Engineer: The target is a flagellar operon protein (TIGR03826 family) from Alicyclobacillus: MPFANCRRCGRLFNRVGRDICPACVAEEERAFIKVRDHLRQHPNVTITELAEATGVDAGIILEMIRDGRLVVRGYPNMFYPCERCGQPVQQGRYCARCADELSQELRRASQTLSDRVRGTRGHGYFISGQGTGQGPNE

The starting binder is a nanobody, numbered sequentially along the chain: EVQLVESGGGLVQPGGSLRLSCAASDYTISTSTMGWYRQAPGKGREFVAAISRDGLTNYADSVKGRFTISRDNSKNTVYLQMNSLRAEDTAVYYCAALRVGRRFTEYWGQGTQVTVSS

Predicted complex (target, then binder):
Amino acid sequence: MPFANCRRCGRLFNRVGRDICPACVAEEERAFIKVRDHLRQHPNVTITELAEATGVDAGIILEMIRDGRLVVRGYPNMFYPCERCGQPVQQGRYCARCADELSQELRRASQTLSDRVRGTRGHGYFISGQGTGQGPNE
Amino acid sequence: EVQLVESGGGLVQPGGSLRLSCAASDYTISTSTMGWYRQAPGKGREFVAAISRDGLTNYADSVKGRFTISRDNSKNTVYLQMNSLRAEDTAVYYCAALRVGRRFTEYWGQGTQVTVSS
Repeated sequence: MPFANCRRCGRLFNRVGRDICPACVAEEERAFIKVRDHLRQHPNVTITELAEATGVDAGIILEMIRDGRLVVRGYPNMFYPCERCGQPVQQGRYCARCADELSQELRRASQTLSDRVRGTRGHGYFISGQGTGQGPNE
Repeated sequence: EVQLVESGGGLVQPGGSLRLSCAASDYTISTSTMGWYRQAPGKGREFVAAISRDGLTNYADSVKGRFTISRDNSKNTVYLQMNSLRAEDTAVYYCAALRVGRRFTEYWGQGTQVTVSS
């Protein structure tokens, strides 16, 4: 049974999926309802304004958007920067262009790694940590 | 207090050029994605250009090839060079500092008016 410390509160719990304990999951659910309901009533708010109005940390709201739980397509001021190029996005971590470019980089890196393995019989250490940035072990 | 102050706006004829500046105080721009947005009367806020911490740039399709974003971290300033201006570029232009990390932070300037008219 995998026990872990809750990433949010530090409490030890029996982890079955999320890295947050059941009590913190329940708090997230209550926070989500507040955020969703406020956004529906005030569709022109920014992420920061929504955080202020609901008392929910802006980082938590952002993770709701990135995880696809809070869908903000159609809310004109609910955007944040692509982690690579800074273009505004309303879901995920990357805009479509950067996501495509990263996928192509991973394919090229995977082929390079396959060529090295065929030639030298290297082990997977490159995968486990030192393909820094755009390595195939992302 | 964090402040982003835009300058360089004004009235210009179609085909002309302007260079916008955004000077930051109490905020180090080198740790952020910096961006330019614009808002025309009766329209929502529109993305124009962004430059990442690593210097990657991105542009709205409507300005690509005509506008260039750059930054000078030593002057704590971001720029937007606007060439071949058109009437549709008329708007208030806003500088933004956005950071995504452990905390989401969002700062906006007051805006500077750009008017493209004969």

Analyst: The structures and outcomes we discuss are computed predictions, plausible but unverified by measurement.

Engineer: What is the expected outcome of giving the binder valine in place of Thr33 and tyrosine in place of Leu56?

Analyst: Probably unchanged binding, so the starting design remains the parent. Thr33 in CDR1 rests against the target's Pro81 and Gly86, and Leu56 in CDR2 against its Arg84. The variant's placement is uncertain, so the tie says little about either replacement.

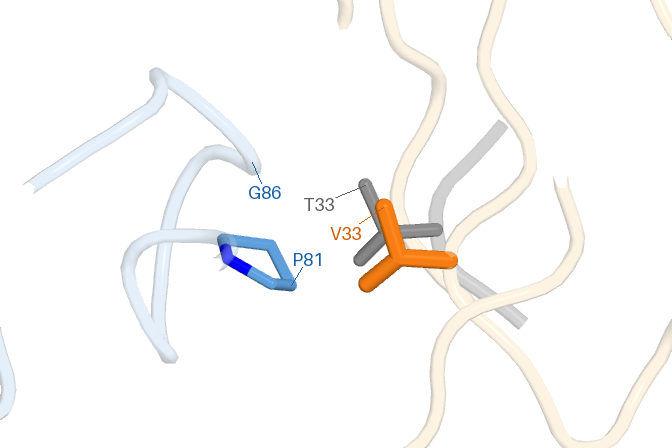
Valine in place of Thr33 near Pro81 and Gly86, with the old side chain gray, the new one orange and target residues blue. Each close-up shows one of several predicted models, with close polar atoms joined by dashes; the discussion ignores those that don't recur across predictions.

Engineer: Is threonine in place of Ser52, with alanine in place of Val100, a neutral step?

Analyst: No, it's predicted to be beneficial, and becomes the parent. Thr52 keeps serine's contact with the target's Cys85. In CDR3, Ala100 gives up the target's Leu62, keeps Pro81 and adds Tyr80. The backbones of binder residues 100 and 101 now hydrogen-bond to the target's Arg66. The loop may settle better, though neither replacement can take sole credit.

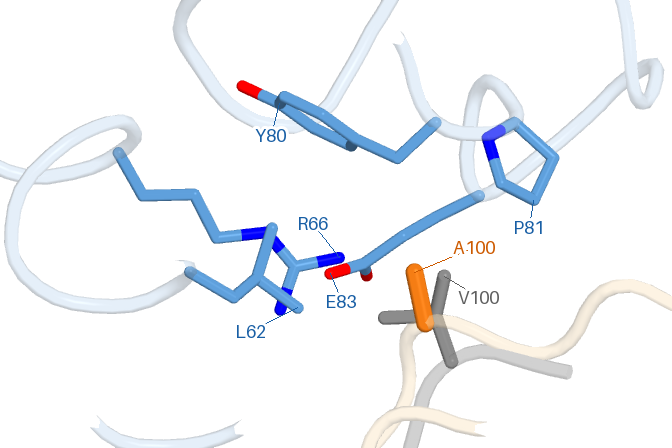
Alanine in place of Val100, with the target's Leu62, Arg66, Tyr80 and Pro81.

Engineer: Tell me whether valine in place of Leu98 affects binding.

Analyst: It seems to: predicted binding weakens, so we keep leucine. Both side chains touch the target's Pro81 from CDR3, but the shorter valine presumably covers its nonpolar ring less well.

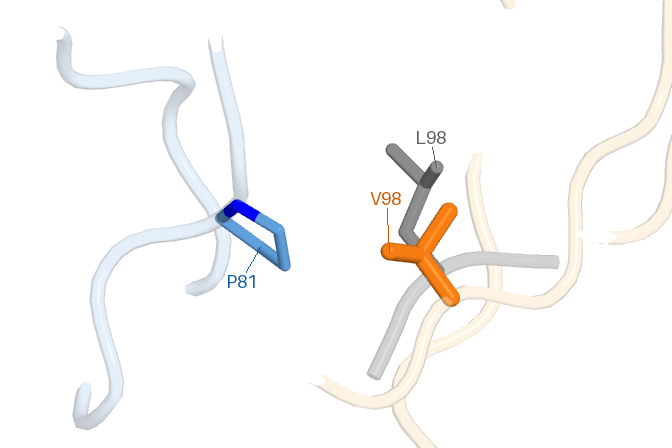
Valine in place of Leu98 beside the target's Pro81.

Engineer: Does serine in place of Thr52, with tyrosine in place of Leu56, cost us anything?

Analyst: Yes, some predicted binding is lost, and the parent stands. Thr52 and Leu56 both lie against the target's Cys85, whereas the variant has no reliable placement. Threonine's missing methyl group or tyrosine's bulk could be responsible.

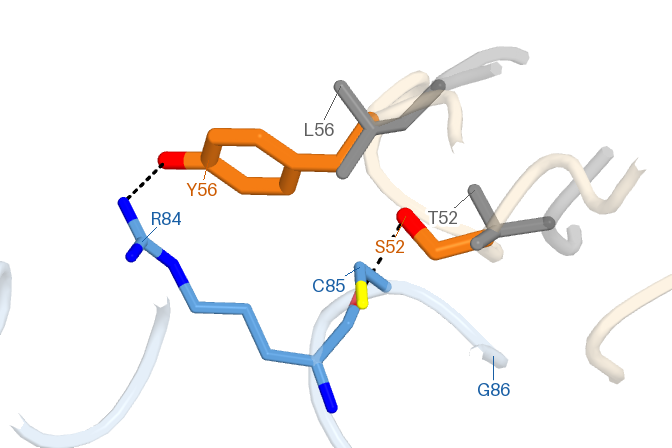
Tyrosine in place of Leu56 and serine in place of Thr52, by the target's Arg84, Cys85 and Gly86.

Engineer: Would the binder do better or worse with aspartate in place of Asn58 and lysine in place of Gly101?

Analyst: Far worse, the prediction says, so neither stays. Asn58 hydrogen-bonds to the target's Gln87, and Gly101's backbone to its Arg66. The variant's contacts are uncertain, but aspartate lacks asparagine's donor group, while lysine could restrict the loop and repel Arg66.

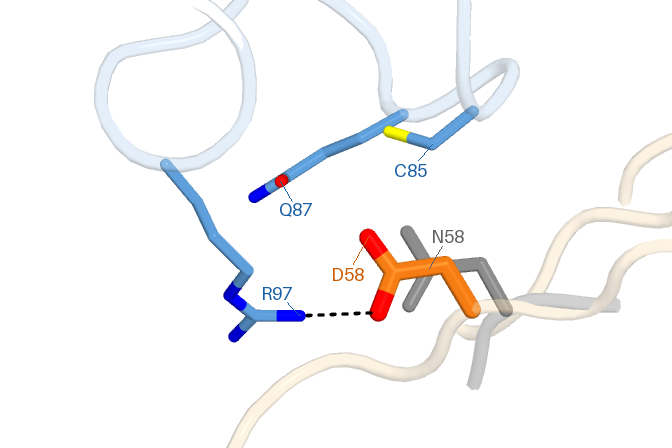
Aspartate in place of Asn58, with the target's Cys85, Gln87 and Arg97.

Engineer: What should we expect from tyrosine in place of Ala100 and tryptophan in place of Glu106?

Analyst: Probably greatly diminished binding, so both are dropped. Ala100 sits against the target's Tyr80 and Pro81, and Glu106 in CDR3 hydrogen-bonds to its Thr48. No dependable arrangement emerges with the large rings, which may crowd these sites or remove needed polar contacts.

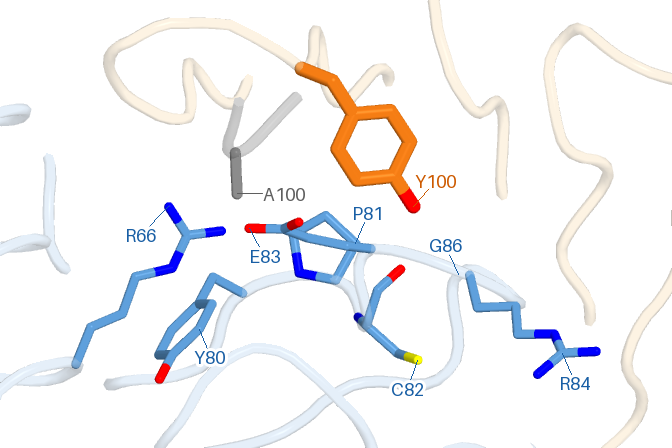
Tyrosine in place of Ala100, laid onto the parent's pose near the target's Arg66, Tyr80 and Pro81.

Engineer: Is phenylalanine in place of Glu106 neutral on its own?

Analyst: No, it's predicted to be highly detrimental, and glutamate stays. Its carboxylate accepts hydrogen bonds from the backbone and side chain of the target's Thr48. Phenylalanine cannot do that, and the binder's position becomes uncertain, which suggests a polar anchor here.

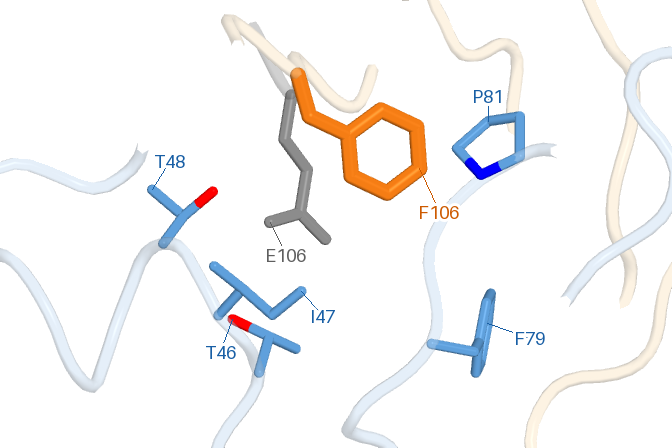
Phenylalanine in place of Glu106, with the target's Thr46, Ile47 and Thr48.

Engineer: Tell me whether phenylalanine in place of Thr52, plus aspartate in place of Glu106, changes binding.

Analyst: It seems to: modelled binding weakens sharply, so the parent is unchanged. Without a trustworthy placement, I can only infer why. A ring may not fit where Thr52 meets the target's Cys85, and the shorter aspartate may reach its Thr48 poorly.

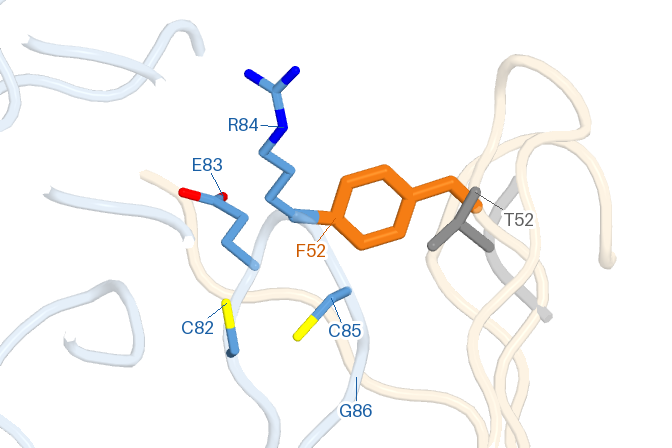
Phenylalanine in place of Thr52 beside the target's Arg84, Cys85 and Gly86.

Engineer: Is there a cost to arginine in place of Leu56 with phenylalanine in place of Leu98?

Analyst: No, predicted binding gains greatly, making this the parent. Arg56 keeps leucine's contact with the target's Cys85, lies along Arg84 and hydrogen-bonds to that residue's backbone, despite their like charges. Phe98 still meets the target's Pro81, and its broad ring may cover proline better. Either or both could explain the gain, which comes even as Ala100 loses its steady contacts.

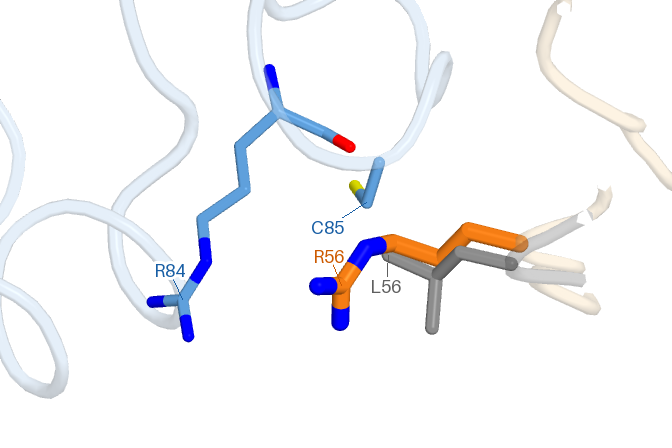
Arginine in place of Leu56, with the target's Arg84 and Cys85.

Engineer: Would binding be better or worse after proline in place of Phe98 and lysine in place of Glu106?

Analyst: Much worse in the model, with no clear placement, so we keep neither. Proline removes the ring against the target's Pro81 and constrains the backbone. Lysine reverses the charge and cannot accept the hydrogen bonds Glu106 now receives from the target's Ile47 and Thr48.

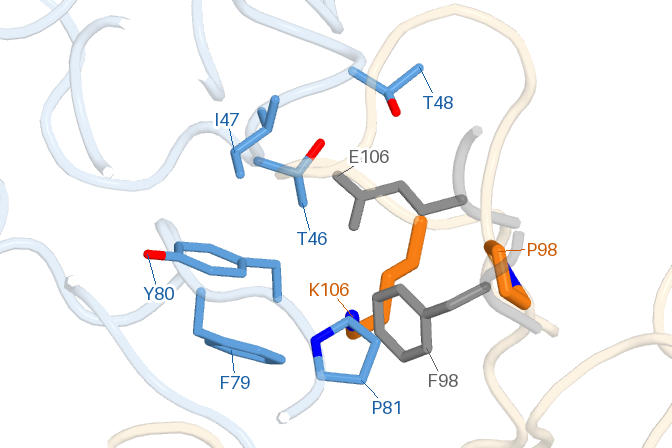
Lysine in place of Glu106 and proline in place of Phe98, laid onto the parent's pose by the target's Ile47, Thr48 and Pro81.

Engineer: What is the likely outcome of leucine in place of Phe104 and asparagine in place of Glu106?

Analyst: Probably severely diminished binding; the parent stays. Phe104 in CDR3 nestles among the target's Ile47, Ala58, Leu62 and Tyr80. Leucine may underfill that hydrophobic patch, and asparagine lacks glutamate's reach and charge, though the variant's own contacts are unresolved.

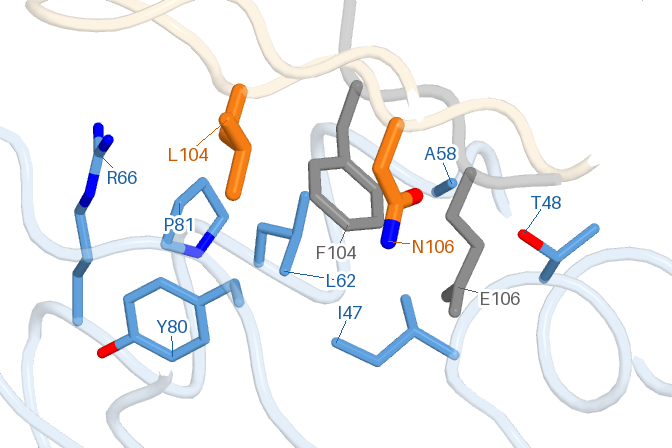
Leucine in place of Phe104 and asparagine in place of Glu106, near the target's Ile47, Thr48, Leu62 and Tyr80.

Engineer: Is it neutral to put serine in place of both Phe98 and Phe104?

Analyst: No, it's expected to be very detrimental, so the rings remain. The variant finds no convincing fit. Small, polar serines presumably leave the target's Pro81 and the patch around its Leu62 uncovered.

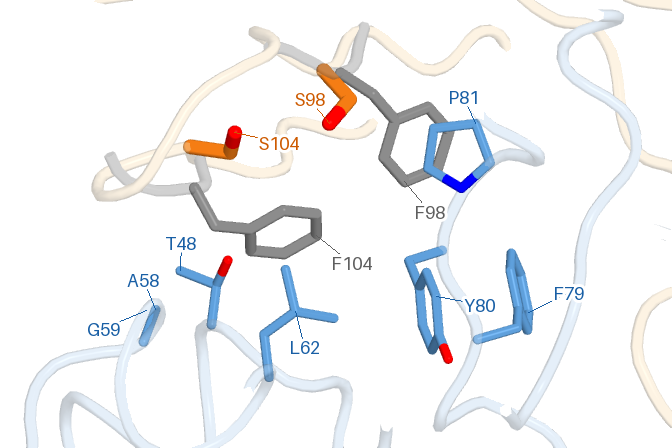
Serine in place of Phe98 and Phe104, laid onto the parent's pose near the target's Leu62, Tyr80 and Pro81.

Engineer: Tell me whether threonine in place of Ala100 makes a difference.

Analyst: It seems to: predicted binding improves, and this becomes the parent. Ala100 has no steady contact by this point, whereas Thr100 touches the target's Leu62 and Pro81 and restores the backbone hydrogen bond to Arg66. A small branched side chain appears to fill the gap in this version of the loop.

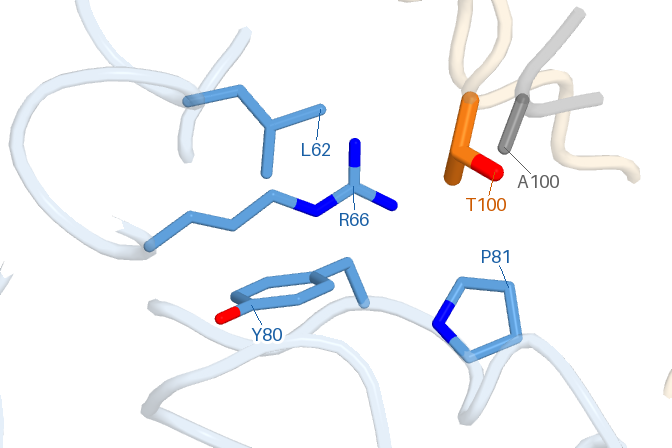
Threonine in place of Ala100, with the target's Leu62, Arg66, Tyr80 and Pro81.

Engineer: Do we lose anything with phenylalanine in place of Arg56 and arginine in place of Phe104?

Analyst: Yes, predicted binding falls, so neither is kept. Phe56 retains the target's Cys85 but loses Arg84. Arg104 leaves the hydrophobic patch to touch the target's Thr48 and form a salt bridge with its Glu52, and the binder shifts. The new contacts apparently don't repay those lost.

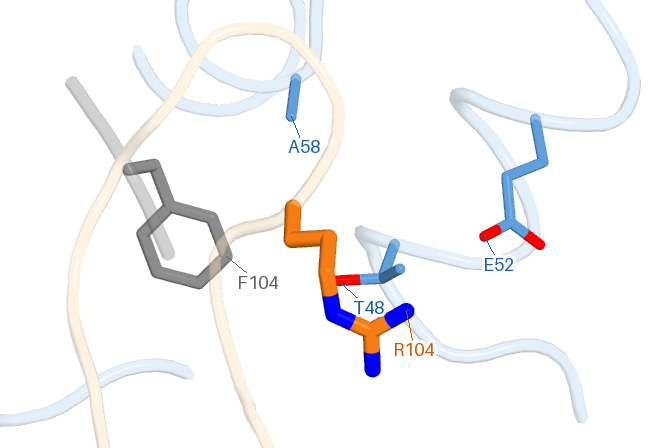
Arginine in place of Phe104, with the old binder laid onto the new pose by the target's Thr48, Glu52 and Ala58.

Engineer: Is the binder better or worse with valine in place of Phe98 and tryptophan in place of Phe104?

Analyst: Far worse, going by the prediction, and the parent stands. Phe98 now spans the target's Phe79 and Pro81, probably too much surface for valine. Tryptophan may overfill Phe104's site, but the placement is doubtful and the effects can't be separated.

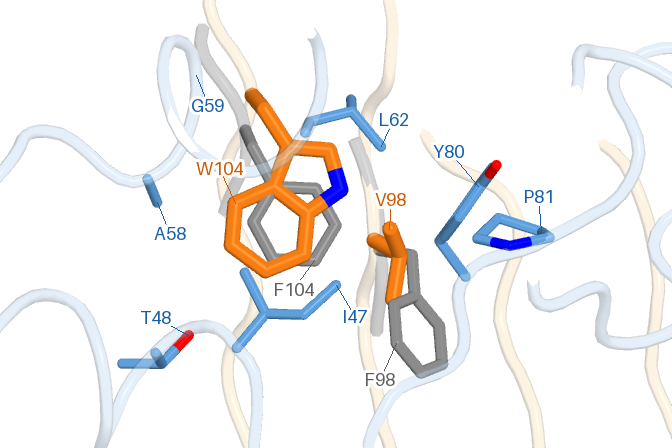
Tryptophan in place of Phe104 and valine in place of Phe98, among the target's Ile47, Leu62, Tyr80 and Pro81.

Engineer: What is the expected outcome of aspartate in place of Glu106 alone?

Analyst: Probably much weaker binding, so glutamate stays. Aspartate still hydrogen-bonds to the target's Thr48 but no longer packs against it. That hardly explains so large a drop; perhaps the shorter side chain strains the loop.

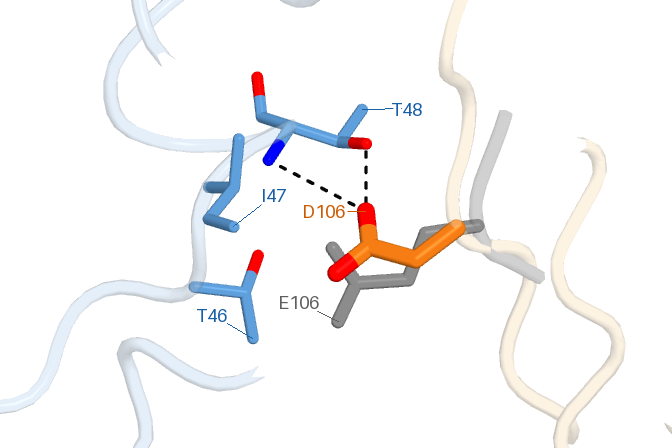
Aspartate in place of Glu106, with the target's Thr46, Ile47 and Thr48.

Engineer: Which design comes out best?

Analyst: The one carrying Thr52, Arg56, Phe98 and Thr100. It has a confidently modelled interface and is predicted to bind far better than the start: EVQLVESGGGLVQPGGSLRLSCAASDYTISTSTMGWYRQAPGKGREFVAAITRDGRTNYADSVKGRFTISRDNSKNTVYLQMNSLRAEDTAVYYCAAFRTGRRFTEYWGQGTQVTVSS

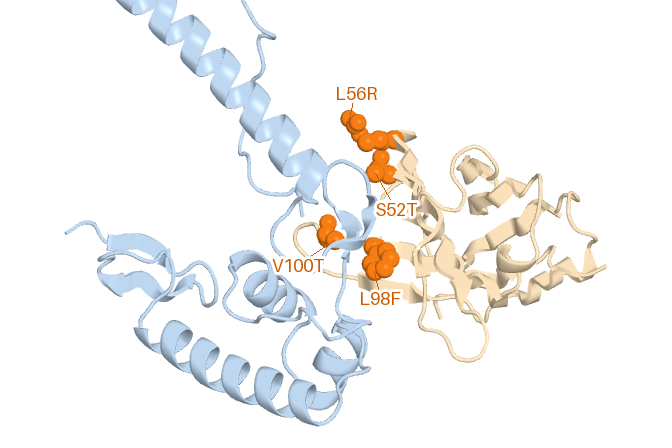
The final complex, with the target pale blue, the binder pale orange and the side chains that differ from the start as orange spheres.

Engineer: What does this target want from a binder?

Analyst: The predictions favor glutamate at binder position 106, hydrogen-bonded to the target's Thr48; even aspartate falls well short. They favor phenylalanine at 98 over the target's Phe79 and Pro81, and at 104 in the patch around its Leu62, although 104 never changes alone. Compact threonine suits 100, with the loop backbone meeting the target's Arg66.

In CDR2, they favor Thr52 against the target's Cys85, Arg56 reaching its Arg84 backbone and Asn58 bonding to its Gln87, all on evidence from paired replacements. The binder's framework residues Tyr37, Phe47 and Trp108 add aromatic contacts but go untested. The predictions argue against replacing Glu106, shrinking 98 or exchanging Phe104, and, more tentatively, against large rings at 52 or 100.